Designing a nanobody against a DUF3240 family protein

A polar protein surface is hard to grip, because its charged and amide groups already bond well with water, and a binder must replace whatever water it displaces. This site on a DUF3240 family protein from a Pseudomonadota bacterium poses that problem: it is largely helical, with acids, amides and histidines but few hydrophobic side chains. All structures and effects on binding described here are computational judgments of a predicted interface, not measurements.

Target sequence: MTNPETSGPLVALNLAFPAAIEEELIDFCHEHNQLIAGFTILVAEGFGDGAKLHSAAEVVLGRAKRRLLTAVLPIANVDSVLTALRDALPSPEIVYWTTSVERFGRLR

Starting nanobody sequence: QVQLVESGGGLVQAGGSLRLSCTASGYTVSDYSNAWYRQAPGKERELVAAIFRSGYTFYADSVKGRFTISRDNTKNTVSLQMDSLKPEDTAVYYCNAQRYNRGSGTLEDFWGQGTQVTVSS

Here is the predicted structure of the unmutated complex.
Amino acid sequence: MTNPETSGPLVALNLAFPAAIEEELIDFCHEHNQLIAGFTILVAEGFGDGAKLHSAAEVVLGRAKRRLLTAVLPIANVDSVLTALRDALPSPEIVYWTTSVERFGRLR
Amino acid sequence: QVQLVESGGGLVQAGGSLRLSCTASGYTVSDYSNAWYRQAPGKERELVAAIFRSGYTFYADSVKGRFTISRDNTKNTVSLQMDSLKPEDTAVYYCNAQRYNRGSGTLEDFWGQGTQVTVSS
Repeated sequence: MTNPETSGPLVALNLAFPAAIEEELIDFCHEHNQLIAGFTILVAEGFGDGAKLHSAAEVVLGRAKRRLLTAVLPIANVDSVLTALRDALPSPEIVYWTTSVERFGRLR
Repeated sequence: QVQLVESGGGLVQAGGSLRLSCTASGYTVSDYSNAWYRQAPGKERELVAAIFRSGYTFYADSVKGRFTISRDNTKNTVSLQMDSLKPEDTAVYYCNAQRYNRGSGTLEDFWGQGTQVTVSS
């Protein structure tokens, strides 16, 4: 998190999405760095109704390659980020939720 | 070499308007995410408005409906039109330009020197 200037309460914005659109999500976050100062992506596997299979390996294994992106940002920025994301990358395969953040900082 | 120069600050009566301008050299404004920040005495610098490469704009809640960010690619400038100014808008206003450099893995982050805006009651 390089620019964590906050003007209110914080949340973690979490995005779950197919691995196939990872680069587009990374580009989006970098383009909106003033709203999203930093983020972390975890590699995941998806199961169930919402997990589409996008590669021959995924089809053979019956597992969808997914990613989970998490970013800590002011709650006031969340609607703007989601609106900008919807405009830039309108994919129904992107699932989001927020979680509370009671304290955030760099370990000094 | 990248340089950002703010202009248009000054003293204005509450309810008035000012237009801030940020002239960029050494880069093209449309290749960067551009923003205005402000810092009042004793307070932390806060994001006021941004215009992203896509043209999407962001405004802090405190300025929505009163401020408008825009860019002019021909003049290579980013502007902040500030209407219905209030005393709480008094601050030094800074322009900012950011771009992620994939080669170095770092964020390019350029700042102007700041311009004072003072809103009297």

Residues are numbered sequentially along each chain, not by an antibody scheme. Every swap is in one of the nanobody's binding loops, CDR1, CDR2 or CDR3. Each mutant is made from the best design so far and compared with it, and a swap is carried forward only where stated.

What happens when alanine 35, in CDR1, changes to leucine?

Result: The mutant ranks far lower. Ala35 lies against the target's Gln34, and with leucine the nanobody has no reliable modelled position. Several binder residues surround that glutamine, probably leaving little room for a larger side chain.

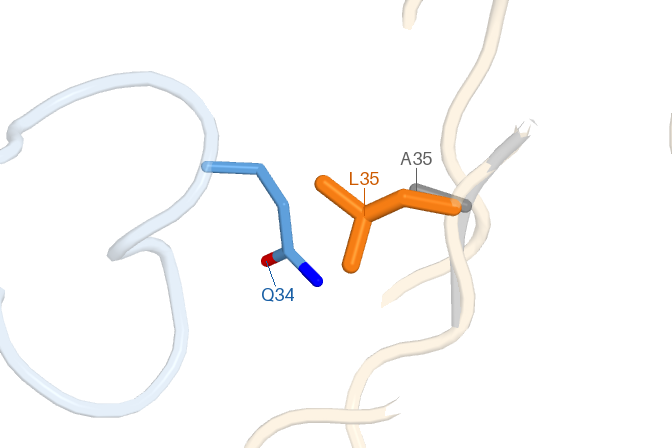
Alanine 35 to leucine near target Gln34, overlaid on the earlier pose, with the old side chain gray, the new one orange and target residues blue. Dashes in these pictures mark polar contacts in a single prediction; a bond that most other predictions lack is treated as absent in the text.

How does swapping tyrosine 100 to methionine, in CDR3, affect the design?

Result: Predicted affinity decreases sharply. The tyrosine ring rests on the target's His30, whereas methionine yields no trustworthy pose. A flexible chain may be a poor substitute for a flat ring against histidine.

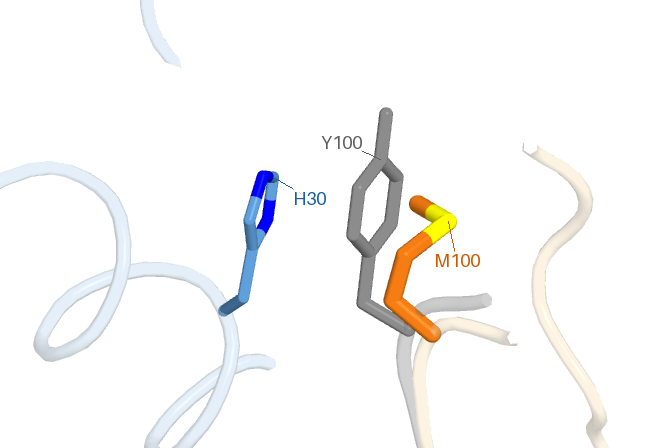
Tyrosine 100 to methionine near target His30, overlaid on the earlier pose.

What about tyrosine 100 to phenylalanine?

Result: The two designs score about the same, so tyrosine stays. Phenylalanine still meets the target's His30, although the binder's Arg53 loses contact with target Glu31. The ring appears to matter more than its hydroxyl.

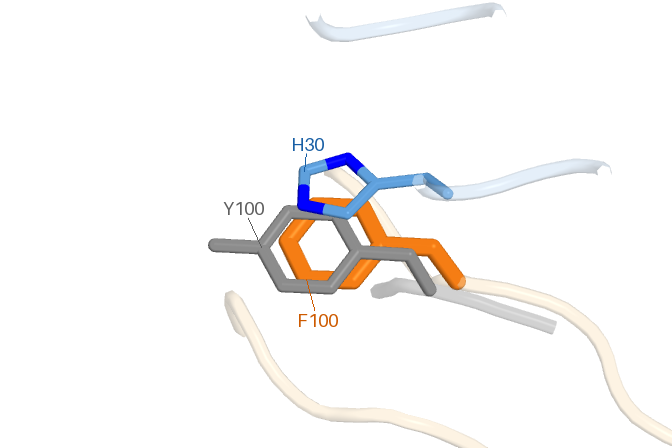
Tyrosine 100 to phenylalanine beside target His30.

In CDR2, what is the effect of phenylalanine 58 to leucine?

Result: This mutant is expected to be a weaker binder. Phe58 covers the target's Leu35, Asn77 and Ser80, and with leucine the docking becomes uncertain. Leucine is also hydrophobic, but may lack the breadth to span that patch.

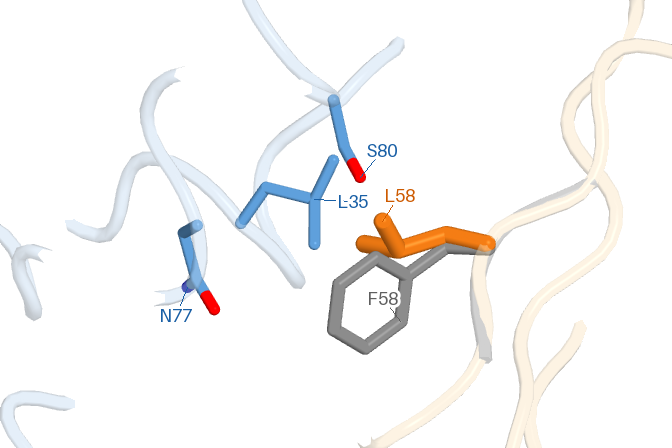
Phenylalanine 58 to leucine near target Leu35, Asn77 and Ser80, overlaid on the earlier pose.

How does serine 33 to threonine, in CDR1, compare?

Result: It scores below the best design so far. Ser33 hydrogen-bonds to the backbone of target Glu31, while its own backbone bonds to target Gln34. Threonine gives no dependable pose, perhaps because its extra methyl crowds this close approach.

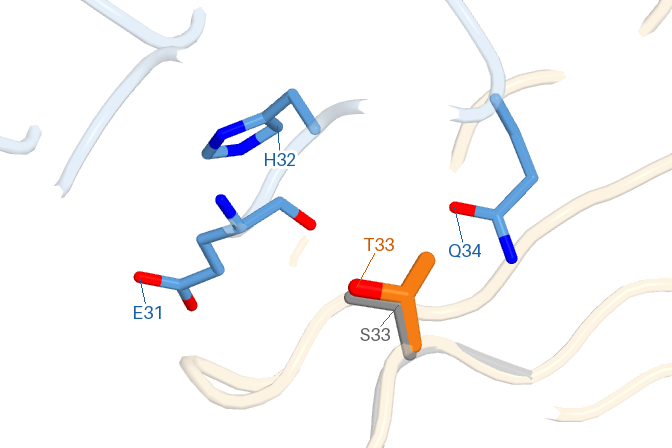
Serine 33 to threonine near target Glu31, His32 and Gln34, overlaid on the earlier pose.

What follows from glutamine 98 to phenylalanine, in CDR3?

Result: By the model, the mutant is much less likely to bind. Gln98 sits against the target's Gln34, and the phenylalanine version cannot be placed with confidence. A bulky ring that makes no hydrogen bonds plausibly fits badly in such polar surroundings.

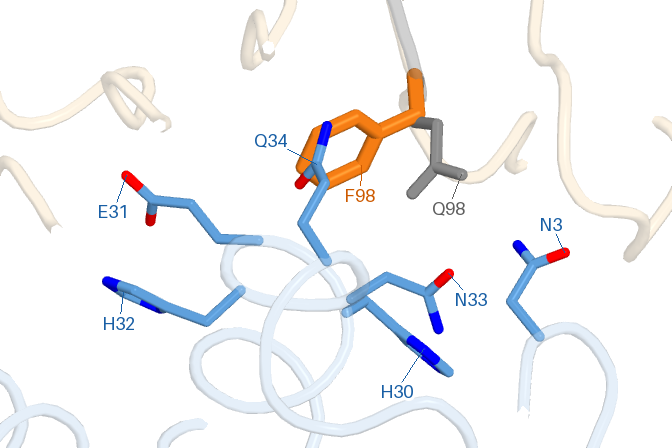
Glutamine 98 to phenylalanine near target His30 through Gln34, overlaid on the earlier pose.

Also in CDR3, what does asparagine 96 to valine do?

Result: The design falls far down the ranking. Asn96 forms a hydrogen bond with the target's Gln34, which valine's side chain cannot make, and no convincing complex emerges. Leaving the target's amide without this partner is a likely cost.

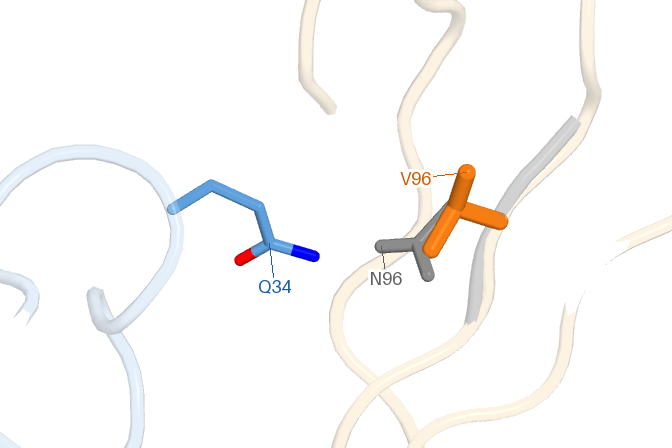
Asparagine 96 to valine near target Gln34, overlaid on the earlier pose.

How does the model treat leucine 107 to serine, further along CDR3?

Result: It predicts a much weaker binder. Leu107 leans on the target's Asn33, while the serine mutant has no well-defined pose. Even a polar target residue can apparently benefit from the cover of a sizeable nonpolar side chain.

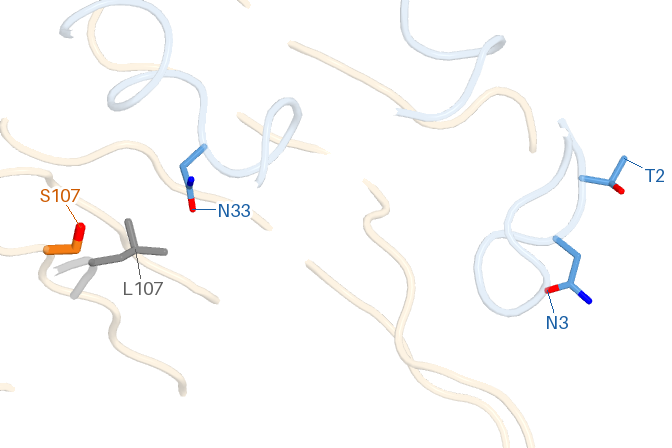
Leucine 107 to serine near target Thr2, Asn3 and Asn33.

What happens with tyrosine 56 to serine, in CDR2?

Result: The mutant ranks higher and becomes the best design so far. Tyr56 hydrogen-bonds to the backbone of target Ser80 and lies against Ser80 and Ala84, whereas serine only grazes target His32 and Ala84. These contacts do not explain the gain, though removing the ring might let the rest of the interface settle.

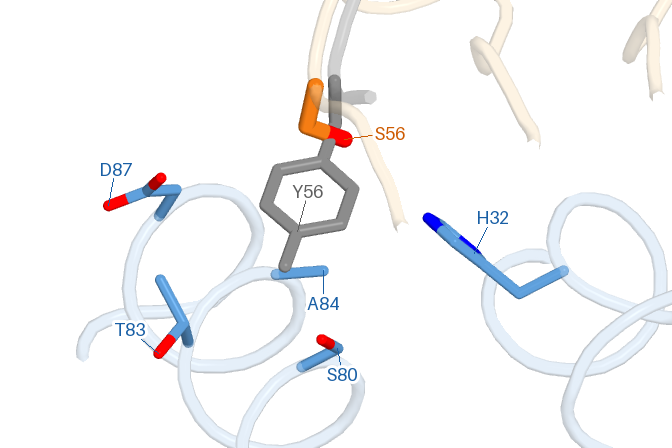
Tyrosine 56 to serine near target His32, Ser80 and Ala84.

With Ser56 in place, what is the effect of tyrosine 100 to tryptophan?

Result: Predicted affinity increases, and Trp100 joins Ser56 in the best design so far. Tyrosine touches only the target's His30, but tryptophan spreads over Asp27, His30 and Glu31 and hydrogen-bonds to Asp27. The binder's Gln98 also gains a hydrogen bond to target Asn33. An indole seems well suited here, pairing a broad aromatic face with an NH donor for an acid.

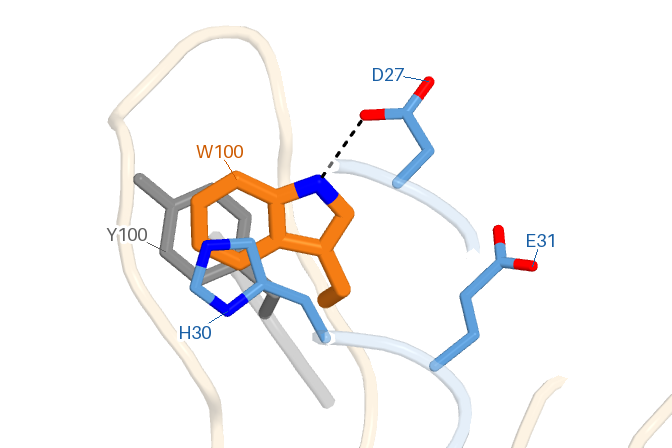
Tyrosine 100 to tryptophan beside target Asp27, His30 and Glu31.

How does serine 33 to threonine fare in this updated design?

Result: It scores far below the best design so far. Ser33 now bonds to the target's Gln34 through both backbone and side chain, and threonine again leaves the pose unresolved. A setback in both backgrounds suggests there is no room for a branch here.

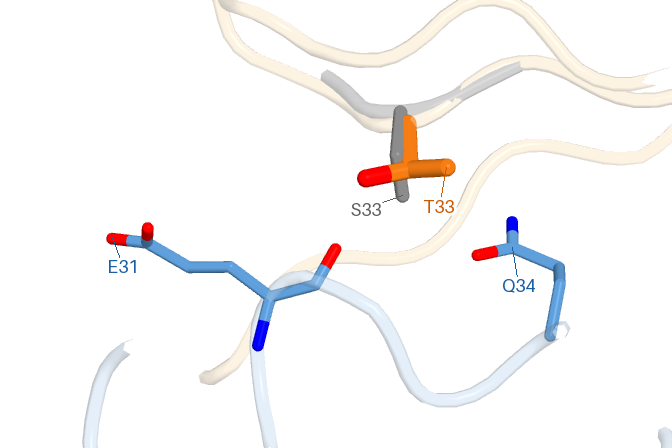
Serine 33 to threonine near target Glu31 and Gln34, overlaid on the earlier pose.

What does phenylalanine 58 to tyrosine do?

Result: A much weaker binder is expected. Phe58 still rests on the target's Leu35, Asn77 and Ser80, but tyrosine produces no credible docking. The only addition is a hydroxyl, which may clash or be buried without a partner.

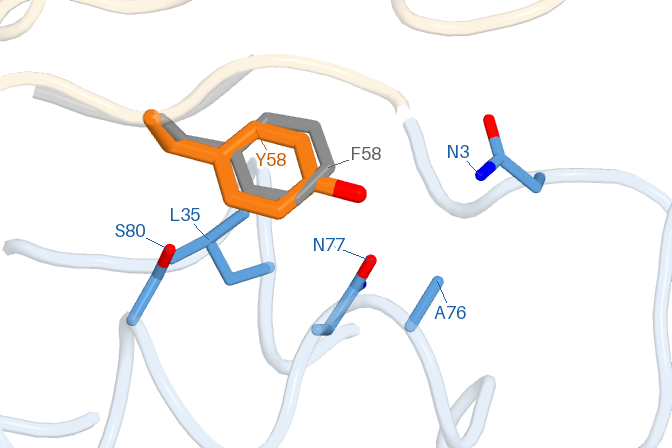
Phenylalanine 58 to tyrosine near target Leu35, Asn77 and Ser80, overlaid on the earlier pose.

What is the outcome of asparagine 96 to glycine?

Result: Predicted affinity drops steeply. Glycine gives up the hydrogen bond to target Gln34 and keeps no consistent contact. The nanobody shifts, and its Ala35 and framework Tyr37 lose touch with Gln34 too. Together with the valine mutant, this suggests that Asn96 helps hold the glutamine in place.

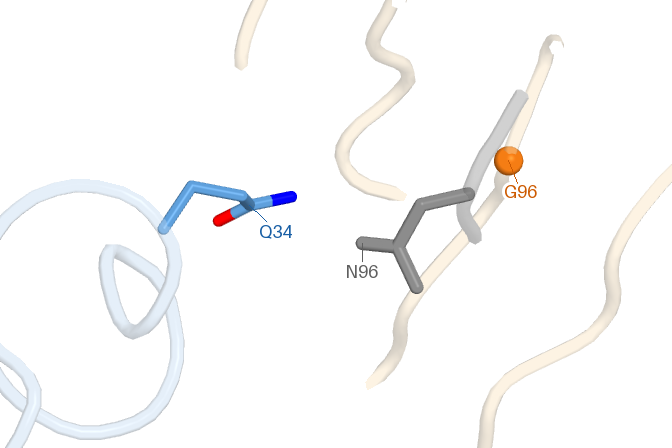
Asparagine 96 to glycine near target Gln34.

How does leucine 107 to aspartate compare?

Result: The mutant ranks lower. Aspartate makes a hydrogen bond to the target's His30 but gives up leucine's contact with target Asn33. As with serine, a shorter polar group seems unable to replace that cover, and a negative charge may also be unwelcome on an acidic surface.

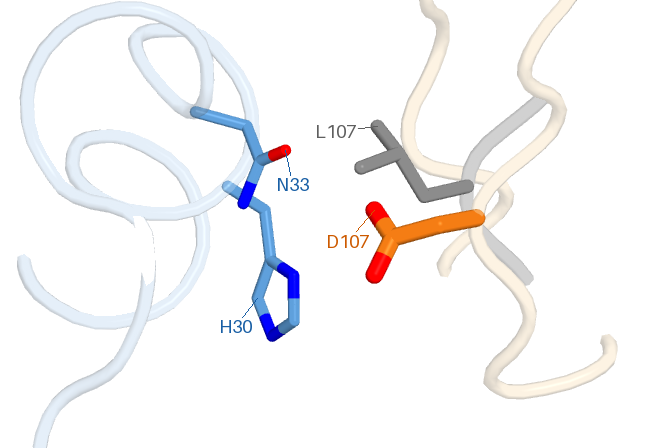
Leucine 107 to aspartate near target His30 and Asn33.

What happens when alanine 35 changes to threonine?

Result: The model rates this mutant less likely to bind. Threonine keeps alanine's contact with target Gln34 and adds a hydrogen bond to it. The binder's Gln98 also gains a bond to Gln34, and its Ser56 gains one to target Asp87. However, Gln34 loses its bonds to the binder's Asn96 and Ser33 backbone, along with its contact with Tyr37. The larger residue appears to disrupt an arrangement worth more than the new bonds.

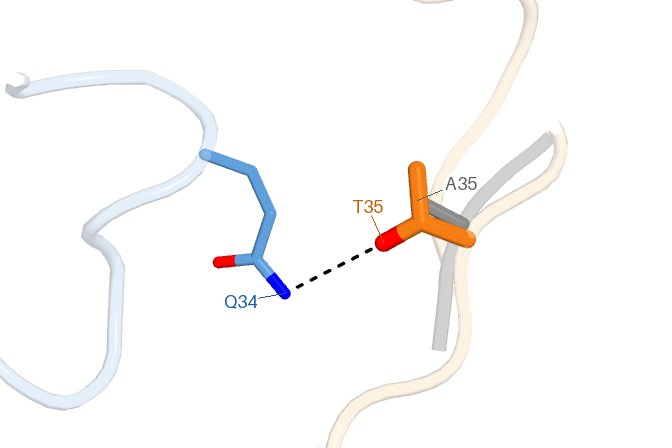
Alanine 35 to threonine beside target Gln34.

What is the effect of glutamine 98 to asparagine?

Result: Predicted affinity decreases. Gln98 hydrogen-bonds to the target's Asn33 and nestles against Asn33 and Gln34, while asparagine only brushes them. The same amide on a chain one carbon shorter probably lacks the reach.

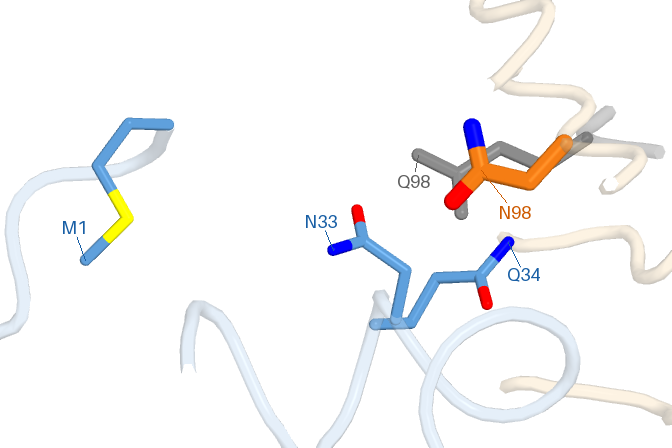
Glutamine 98 to asparagine near target Asn33 and Gln34.

In CDR3, how does arginine 102 to tyrosine fare?

Result: The mutant scores far below the best design so far. Arg102 forms salt bridges with the target's Glu23 and Asp27, whereas tyrosine offers just a hydrogen bond to Asp27. The pose moves, and the bonds from binder Gln98 to target Asn33 and from binder Trp100 to target Asp27 disappear. The positive charge likely anchors this loop.

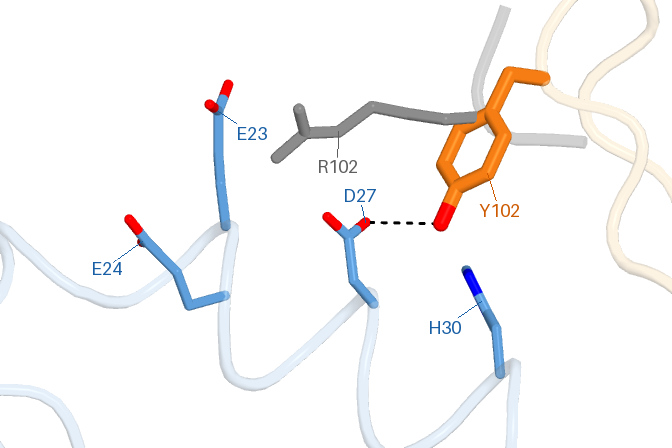
Arginine 102 to tyrosine near target Glu23 and Asp27.

What comes of phenylalanine 58 to aspartate?

Result: By the model, binding becomes much less likely. The ring that covers target Leu35, Asn77 and Ser80 gives way to a short, charged group, and no reliable pose is found. Burying a carboxylate beside a leucine is presumably costly.

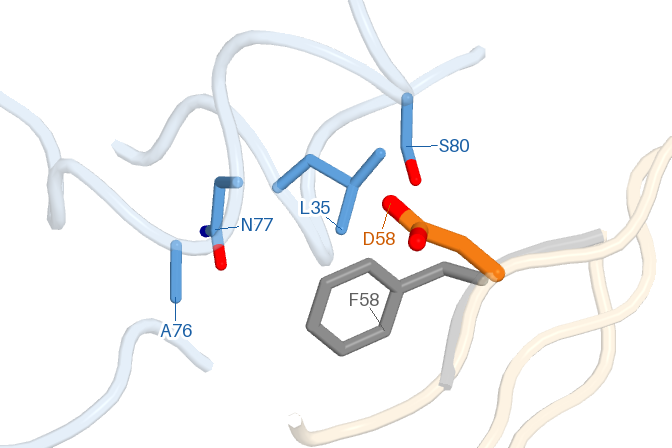
Phenylalanine 58 to aspartate near target Leu35, Asn77 and Ser80, overlaid on the earlier pose.

The best design overall carries tyrosine 56 to serine and tyrosine 100 to tryptophan. It ranks far above the starting nanobody, and its interface is predicted with moderate confidence.

Final nanobody sequence: QVQLVESGGGLVQAGGSLRLSCTASGYTVSDYSNAWYRQAPGKERELVAAIFRSGSTFYADSVKGRFTISRDNTKNTVSLQMDSLKPEDTAVYYCNAQRWNRGSGTLEDFWGQGTQVTVSS

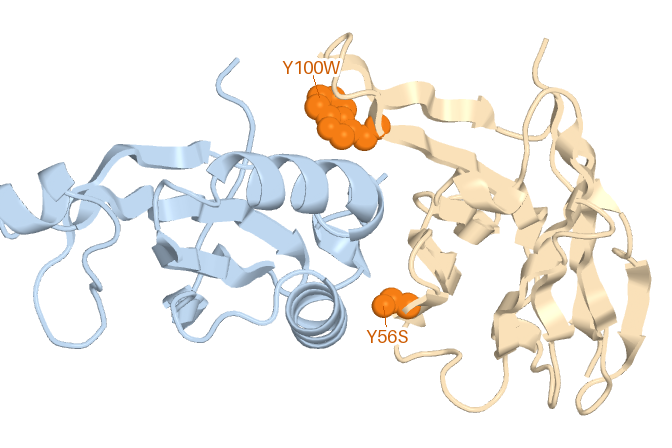
The final complex, with the target pale blue, the nanobody pale orange and the changed side chains, Ser56 and Trp100, as orange spheres.

The predictions favor a binder that closely surrounds the target's Gln34. On the nanobody, that means a small serine at 33, a small alanine at 35 and a hydrogen-bonding asparagine at 96, with framework Tyr37 and Leu47 alongside. Glutamine at 98 reaches both target Asn33 and Gln34, and leucine at 107 covers Asn33.

Along the target's acidic helix, the predictions favor arginine at binder position 102 for Glu23 and Asp27, and an aromatic ring at 100 for His30, with tryptophan the best of those tried. Near target Leu35, they favor phenylalanine at 58 over leucine, tyrosine or aspartate, while serine outranks tyrosine at 56. The binder's Phe52 also meets Leu35, and its Arg53 pairs with target Glu31, but neither is tested by a swap.

The changes to avoid, by these predictions, are added bulk around Gln34, loss of the amide at 96 or the charge at 102, shorter side chains at 98 or 107, and polar groups at 58. A new hydrogen bond is not enough when it displaces contacts that already fit.